Target sequence, a helix-turn-helix protein: MSNFGDRLRELRKLNKITQKQLSIDIHISERGVQSYESNEKKPGLDVLIALSDYFNVSLDYLAGLSDNPKINK

Starting binder sequence, a nanobody (VHH): EVQLVESGGGLVQAGGSLRLFCAASGFTFSFLKIAWLRQAPGKRREWVALIASEDNTEYADSVKDRFTISRDNAKNTVSLQMNSLKPEDTAIYFCARKFMDGYNLWGQGTQVTVSS

A model of the two together, with the target as the first chain:
Amino acid sequence: MSNFGDRLRELRKLNKITQKQLSIDIHISERGVQSYESNEKKPGLDVLIALSDYFNVSLDYLAGLSDNPKINK
Amino acid sequence: EVQLVESGGGLVQAGGSLRLFCAASGFTFSFLKIAWLRQAPGKRREWVALIASEDNTEYADSVKDRFTISRDNAKNTVSLQMNSLKPEDTAIYFCARKFMDGYNLWGQGTQVTVSS
Repeated sequence: MSNFGDRLRELRKLNKITQKQLSIDIHISERGVQSYESNEKKPGLDVLIALSDYFNVSLDYLAGLSDNPKINK
Repeated sequence: EVQLVESGGGLVQAGGSLRLFCAASGFTFSFLKIAWLRQAPGKRREWVALIASEDNTEYADSVKDRFTISRDNAKNTVSLQMNSLKPEDTAIYFCARKFMDGYNLWGQGTQVTVSS
């Protein structure tokens, strides 16, 4: 089961977005993005929701609870 | 440097069709939520259409069944097919990247003019 940090890195790379660009877009520090991707730090709910919306993927996928990235309606 | 660029605007007679394109430079937007908005002279900018995925599109009531938003991942573009155009569709059309309850990246717009 992939963890949050690994999935964040995968999503970012798939979309060809740098850590710096992501940090600007979701209004967190670049160091914060690095910490999330290295699994040094867990995101709060606000950051998790922002990432789900940013990448257009389900919260379950980001949390590692599902391999299906599609958002349920 | 990330940019969205609109193209395809122009002058068209009522009842006619146009296809607008939104292209990204500096990044791939294959899975991103992309919207079209428009601003007529003297009016506020209004939302027109949104694409979140191939199967997840939304339209303003005023354009429903006349406009179709679609995505071409191979060309890294989103397009807006506009059919049965009316003079009230005259506006500057913008593509924008939707993020949360707003938009965090805008094109400069393309003019669409529908003559009667």

The site on the target comprises helical residues L14, N15, Q21, D25, I26, I49, A50, D53, Y54 and F55, together with loop residues K16, I17, H27 and N56. It thus mixes nonpolar side chains with polar and charged ones. Residues are numbered sequentially along each chain, not by an antibody scheme, and the nanobody's three variable loops are called CDR1, CDR2 and CDR3.

All structures and outcomes here are computed predictions, and none has been measured. Each mutant is made from and compared with the baseline, the best design so far. The first baseline is the starting nanobody, which has no reliable modelled position on the target.

## Mutant 1: F99->P

Proline replaces F99 in the binder's CDR3, a residue whose contacts cannot be assigned in this baseline. The mutation is predicted to impair binding. Proline removes the aromatic ring and restricts the backbone, but the mutant also lacks a dependable pose, so the cause is unclear.

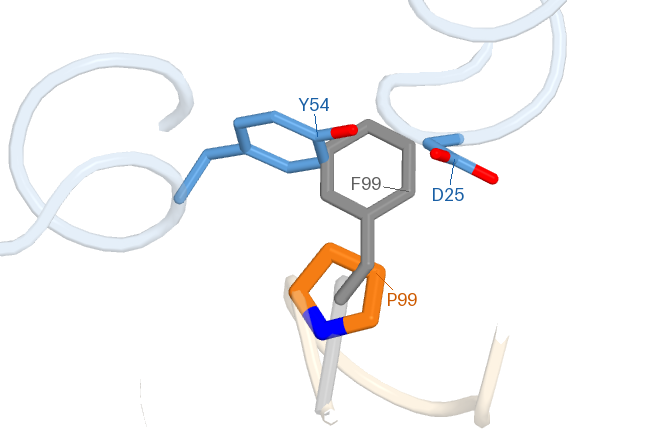
F99->P near target D25 and Y54, with the old binder laid onto the new pose, the old side chain gray, the new one orange and target residues blue. Here and below, any dashes link polar atoms that lie close in one sampled model; the text goes by what most predictions agree on, which may be fewer bonds.

## Mutant 2: R97->V

CDR3 residue R97, likewise without assignable contacts, becomes a short, uncharged valine. Predicted binding is impaired. Neither design is placed well enough to show whether charge or length matters, and R97 stays.

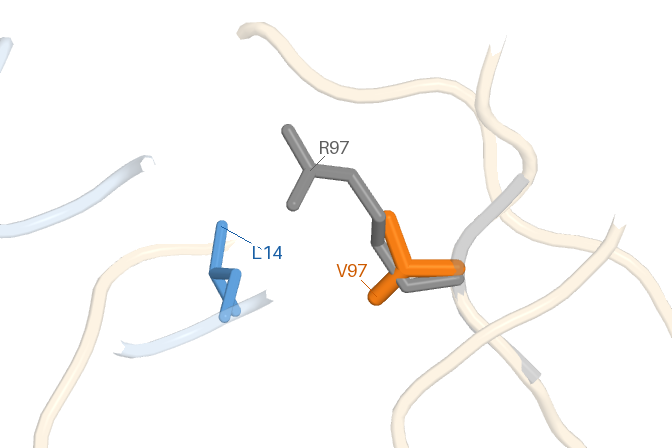
R97->V near target L14, with the old binder laid onto the new pose.

## Mutant 3: F99->R

Binder F99, its partners still undefined, is exchanged for a positively charged arginine. This is predicted to impair binding. Placement remains uncertain, leaving no contacts to explain the result, and the starting design is still the baseline.

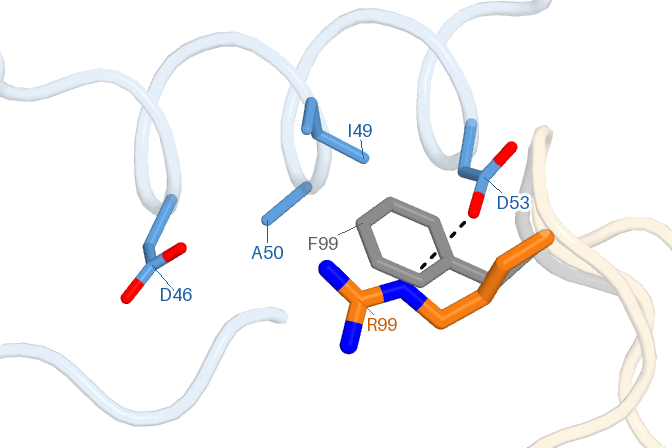
F99->R near target D46, I49, A50 and D53, with the old binder laid onto the new pose.

## Mutant 4: T28->L + S30->I

Two small polar residues of CDR1, neither with established contacts, become larger and hydrophobic. The pair is predicted to improve binding and is carried forward.

An interface can now be read. Binder L28 lies against target N15 and K16, and its main chain hydrogen bonds to that of N15. Binder I30 rests on target L14 and makes a backbone hydrogen bond to N15. The added nonpolar surface may settle the loop where these bonds can form, although the contribution of each mutation cannot be separated.

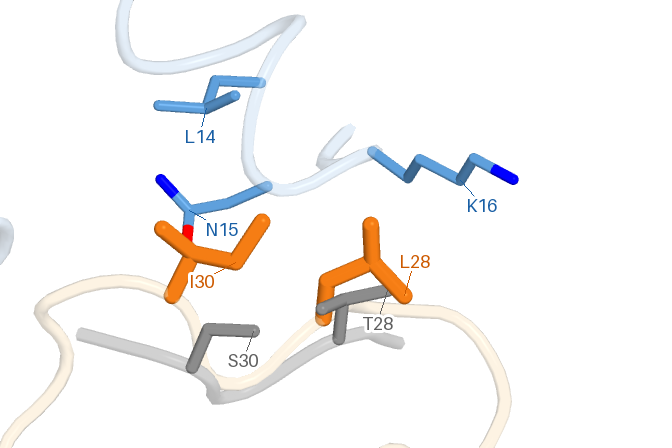
T28->L + S30->I with target L14, N15 and K16.

## Mutant 5: F29->I

Isoleucine replaces CDR1 residue F29, which only grazes target N15. The change is predicted to improve binding, and I29 joins the baseline.

The new residue has equally little contact with N15, and the backbone hydrogen bond from binder I30 to target N15 is lost. The contacts therefore do not explain the gain. A better fit within the nanobody's own loop is one possibility.

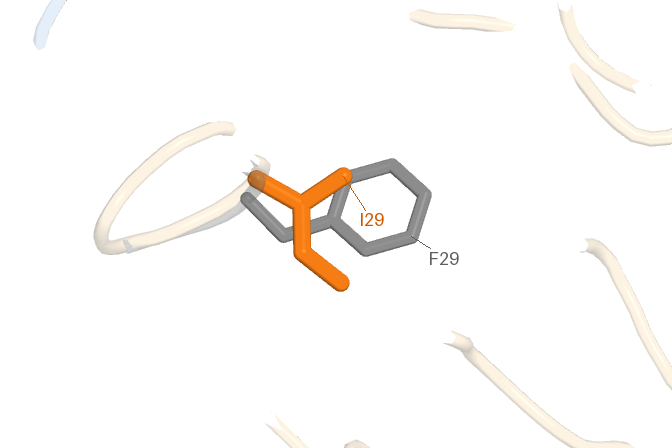
F29->I, with no target residue near enough to be drawn.

## Mutant 6: L32->T + F99->L

In the baseline, CDR1 residue L32 sits against target N15 and F55, while binder F99 covers target I26, A50 and Y54. Shrinking both is predicted to impair binding greatly, and the nanobody loses its defined position. Reduced hydrophobic packing is a likely cause, but either mutation could be responsible.

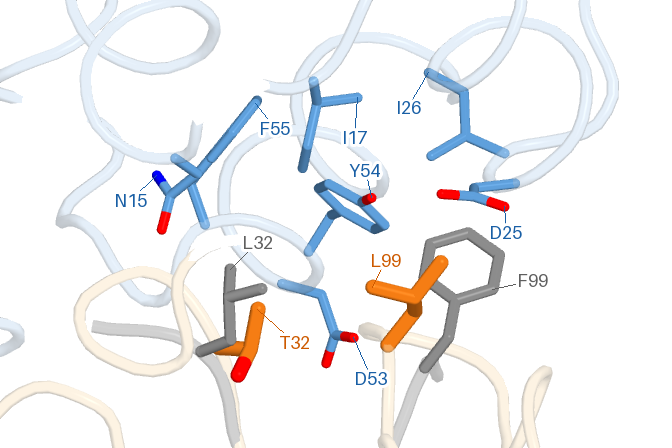
L32->T + F99->L laid onto the baseline pose, with target residues including N15, I26, Y54 and F55.

## Mutant 7: K33->Y

Tyrosine replaces CDR1 residue K33. The lysine forms a salt bridge with target D53, hydrogen bonds to that residue's backbone, and lies along both D53 and N56.

A large impairment of binding is predicted, with no trustworthy pose for the mutant. Tyrosine can donate a hydrogen bond but has no positive charge to pair with aspartate, which probably accounts for much of the loss.

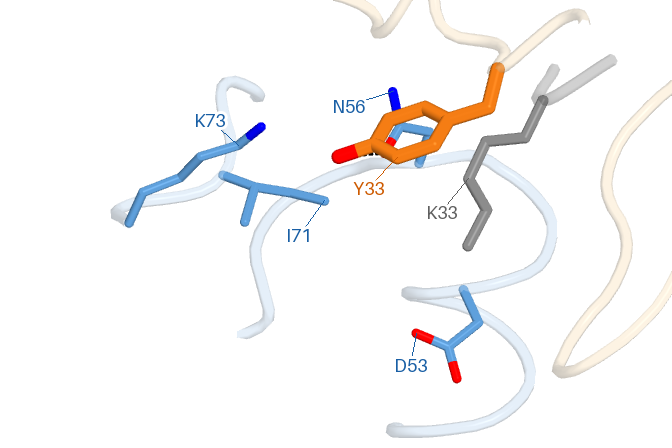
K33->Y with target D53, N56, I71 and K73.

## Mutant 8: F99->N + N104->E

Both mutations fall in CDR3, where F99 contacts target I26, A50 and Y54, and N104 hydrogen bonds to the backbone of target D25. Together they are predicted to impair binding severely.

The new contacts cannot be read reliably. Asparagine is a poor match for a nonpolar patch, while glutamate lacks a side-chain hydrogen bond donor and would bring negative charge near D25. Either effect, or both, may be at work.

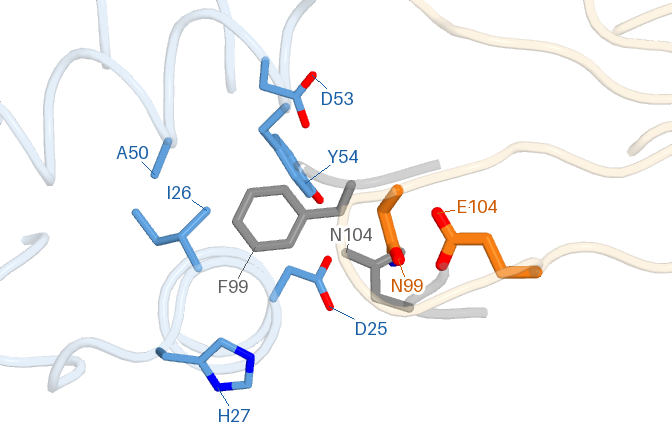
F99->N + N104->E with target D25, I26, H27, A50, D53 and Y54.

## Mutant 9: S53->Y

Binder S53, in CDR2, has no consistent contact with the target and is changed to tyrosine. Predicted binding is strongly impaired, and the pose becomes uncertain. No lost contact of the serine explains this. The bulky ring might crowd the edge of the interface or reshape CDR2.

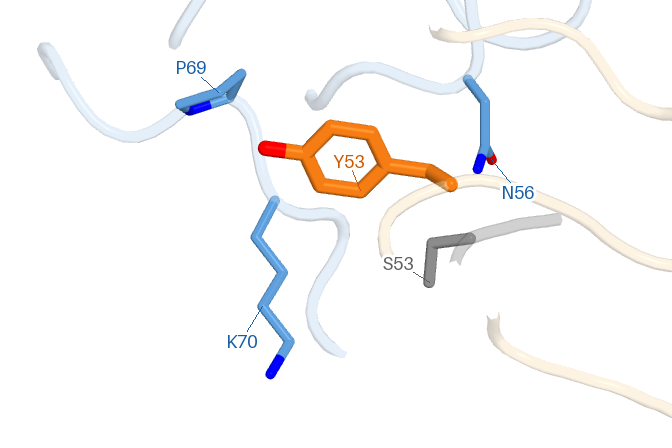
Binder S53->Y with target N56, P69 and K70.

## Mutant 10: G26->R

Arginine replaces binder G26, which lies at the start of CDR1 and just brushes target K16. The mutation is predicted to improve binding greatly. R26 joins L28, I29 and I30 in the baseline.

The arginine itself still makes only glancing contact with K16. The gains appear farther along the loop: binder I30 recovers its backbone hydrogen bond to target N15, and binder F31 gains one to target N56. Since glycine is unusually flexible, replacing it may favor a loop shape that presents these backbone groups to the target. Whether arginine in particular is needed is untested.

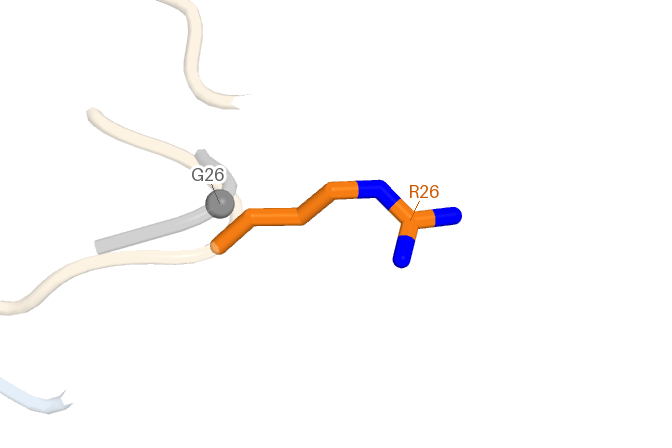
Binder G26->R, with no target residue close enough to be shown.

## Mutant 11: L32->Y + K33->Y

Adjacent CDR1 residues become tyrosines: L32, which touches target N15 and F55, and K33, which pairs with target D53 and also contacts N56. The double mutation is predicted to impair binding sharply, and no clear pose remains. K33->Y alone was very damaging in an earlier baseline, so this result says little about tyrosine at position 32.

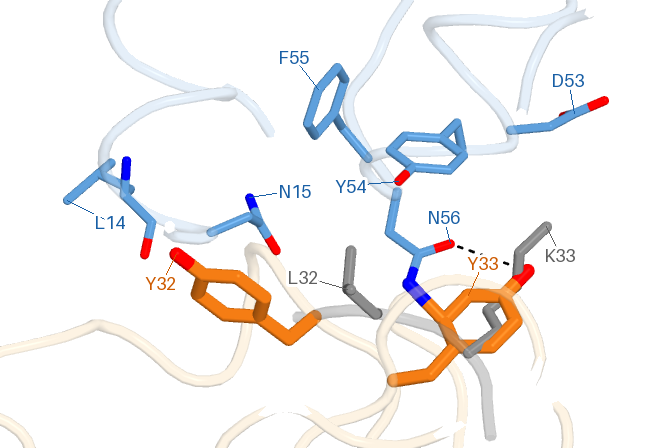
L32->Y + K33->Y with target L14, N15, D53, Y54, F55 and N56.

## Mutant 12: R97->Y

In the current baseline, binder R97 forms a salt bridge with target D25 and leans on target Y54. Substituting tyrosine is predicted to impair binding greatly. The mutant cannot be placed with confidence. A ring could in principle still pack against Y54, but it cannot replace the charge pair, whose loss is the likely problem.

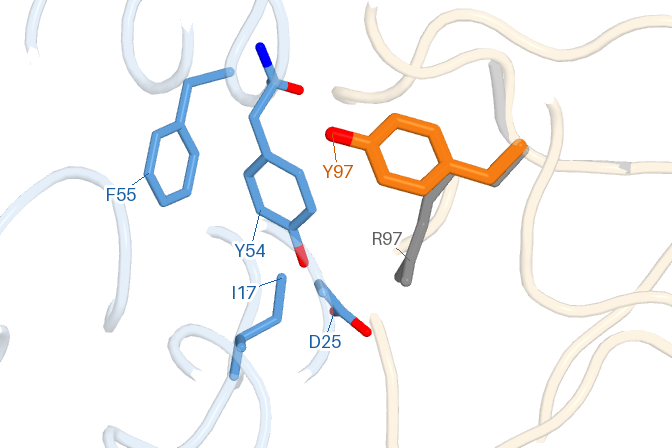
R97->Y laid onto the baseline pose, with target I17, D25, Y54 and F55.

## Mutant 13: F99->Y

This mutation adds a single hydroxyl to the binder ring that rests on target I26, A50 and Y54. Modelled binding is severely impaired, and the interface is no longer well defined.

The patch may have no room for the hydroxyl, or may bury it without a hydrogen bond partner. A close, nonpolar fit around phenylalanine would also be consistent with the proline, arginine, leucine and asparagine mutants.

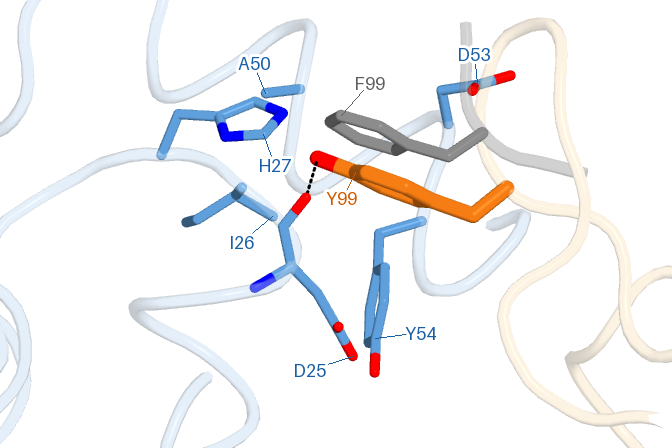
F99->Y with target D25, I26, H27, A50, D53 and Y54.

## Mutant 14: R97->N

Binder R97, the partner of target D25 and Y54, now becomes a shorter, neutral but polar asparagine. The prediction is a large impairment of binding, without a dependable pose. Valine, tyrosine and asparagine have each fared worse than arginine, suggesting that this position needs both reach and positive charge.

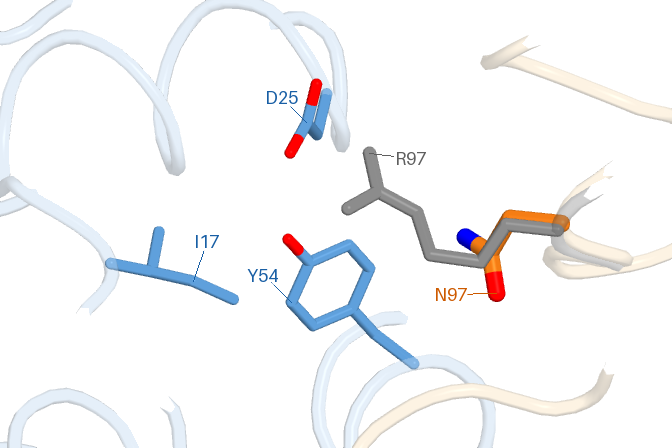
R97->N laid onto the baseline pose, with target I17, D25 and Y54.

## Mutant 15: F31->V

Valine replaces CDR1 residue F31, which lies against target L14 and hydrogen bonds through its backbone to target N56. This is predicted to impair binding strongly, leaving the nanobody's placement unresolved. Valine keeps the same backbone groups, so the loss probably begins with its side chain, which may be too small to fill the space beside L14.

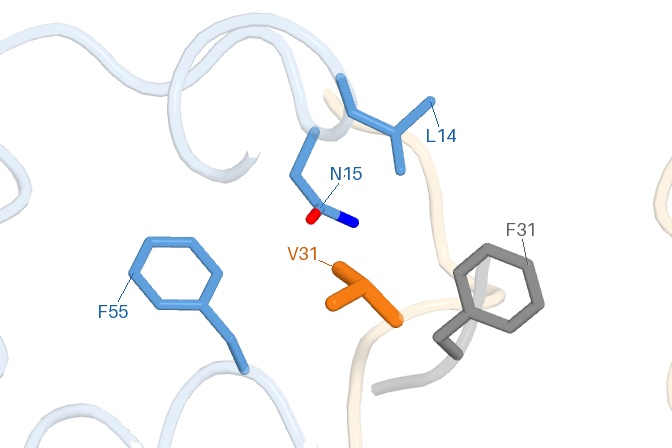
F31->V laid onto the baseline pose, with target L14, N15 and F55.

## Mutant 16: F31->L

The same binder residue, with its contacts to target L14 and N56, becomes leucine, which is closer to phenylalanine in size. Predicted binding is again greatly impaired, and no reliable contacts emerge. Hydrophobicity alone seems insufficient here. The larger, flat ring may be needed to meet L14 or to support the loop.

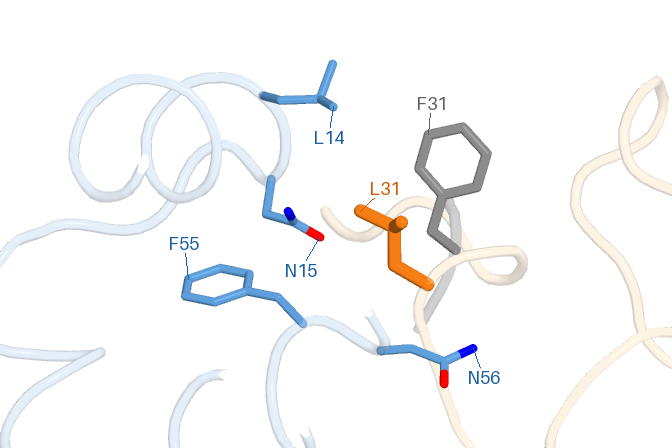
F31->L with target L14, N15, F55 and N56.

## Mutant 17: L28->F + F31->P

Binder L28 contacts target N15 and K16, with backbone hydrogen bonding to N15, while binder F31 engages target L14 and N56. Changing them to phenylalanine and proline is predicted to impair binding severely.

The mutant has no settled pose. Proline removes both the aromatic ring and the backbone NH at an already sensitive position, which could be enough to explain the result. The effect of L28->F alone is unknown.

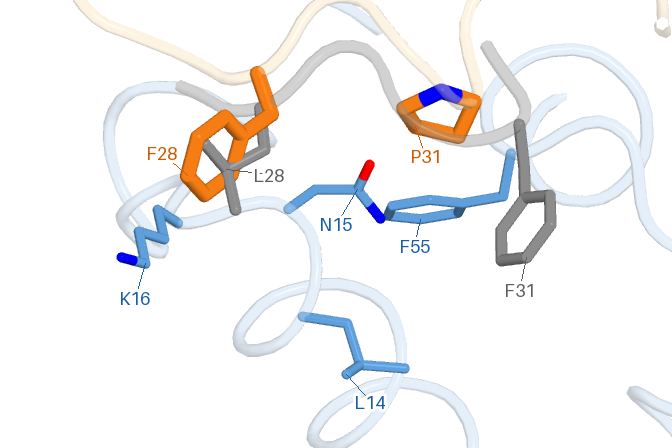
L28->F + F31->P with target L14, N15, K16 and F55.

## Mutant 18: L32->A

Binder L32, which sits against target N15 and F55, is trimmed to alanine. This single change is predicted to impair binding greatly, and the pose becomes unreliable. A methyl group probably leaves a gap where leucine packed. Unlike the earlier double mutants, this one shows that position 32 matters by itself.

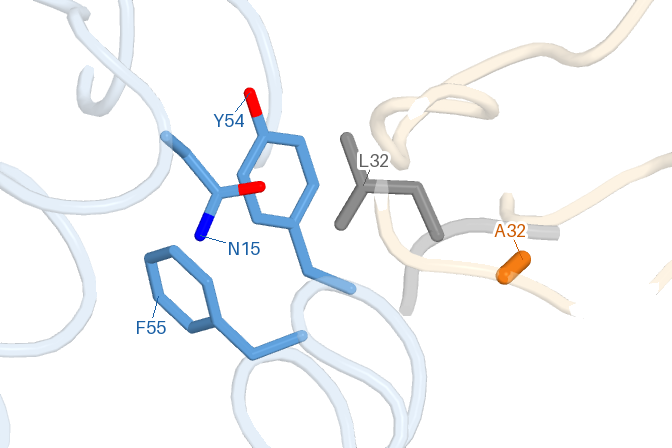
L32->A with target N15, Y54 and F55.

## Mutant 19: F27->V + L32->T

Valine replaces CDR1 residue F27, which skims target N15, K16 and I17, and threonine replaces binder L32 beside target N15 and F55. Binding is predicted to be strongly impaired, with no clear placement on the target. Losing the leucine could suffice, as L32->A suggests, although F27 may also support the loop from within.

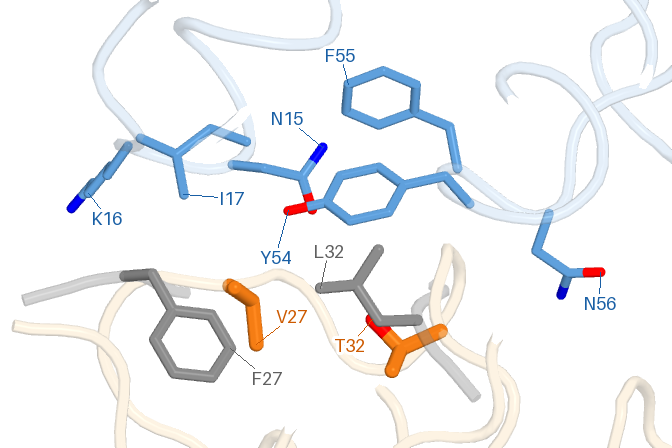
F27->V + L32->T with target N15, K16, I17, Y54, F55 and N56.

## The resulting design

The best design is mutant 10, which carries G26->R + T28->L + F29->I + S30->I. It is predicted to bind far better than the starting nanobody, through a confidently modelled interface.

Its sequence: EVQLVESGGGLVQAGGSLRLFCAASRFLIIFLKIAWLRQAPGKRREWVALIASEDNTEYADSVKDRFTISRDNAKNTVSLQMNSLKPEDTAIYFCARKFMDGYNLWGQGTQVTVSS

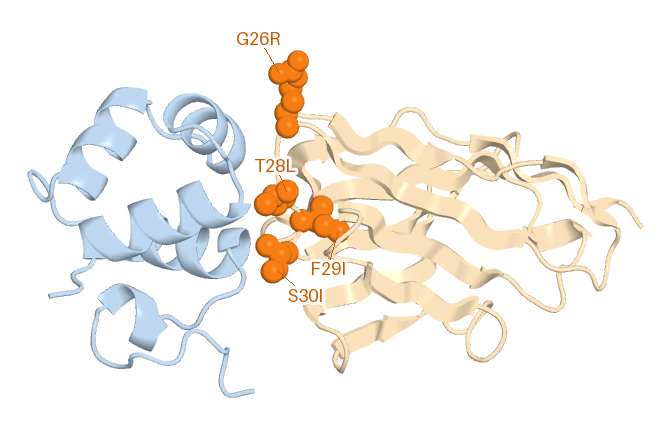
The whole final complex, with the target pale blue, the binder pale orange and side chains that differ from the start shown as orange spheres.

## What this target wants from a binder

The predictions favor a CDR1 whose backbone can hydrogen bond to target N15 and N56. All the retained mutations lie in this loop: arginine in place of glycine at 26, and aliphatic residues at 28, 29 and 30. Those at 26 and 29 hardly meet the target and probably act through loop shape.

Nonpolar packing favors phenylalanine at binder position 31 against target L14, leucine at 32 against target N15 and F55, and phenylalanine at 99 against target I26, A50 and Y54. The site's aspartates favor long, positive partners, with binder K33 meeting target D53 and binder R97 meeting target D25.

Other modelled contacts are not tested individually. Binder V2 touches target Q21, the backbone of binder A52 bonds to target N56, binder M100 engages target I49 and D53, and binder N104 bonds to the backbone of target D25.

The predictions argue against removing the charge at binder position 33 or 97, shrinking the side chain at 31 or 32, or placing a bulky ring at 53. Even the conservative changes F31->L and F99->Y are strongly disfavored, so the nonpolar positions appear to need the matching shape as well as the matching chemistry.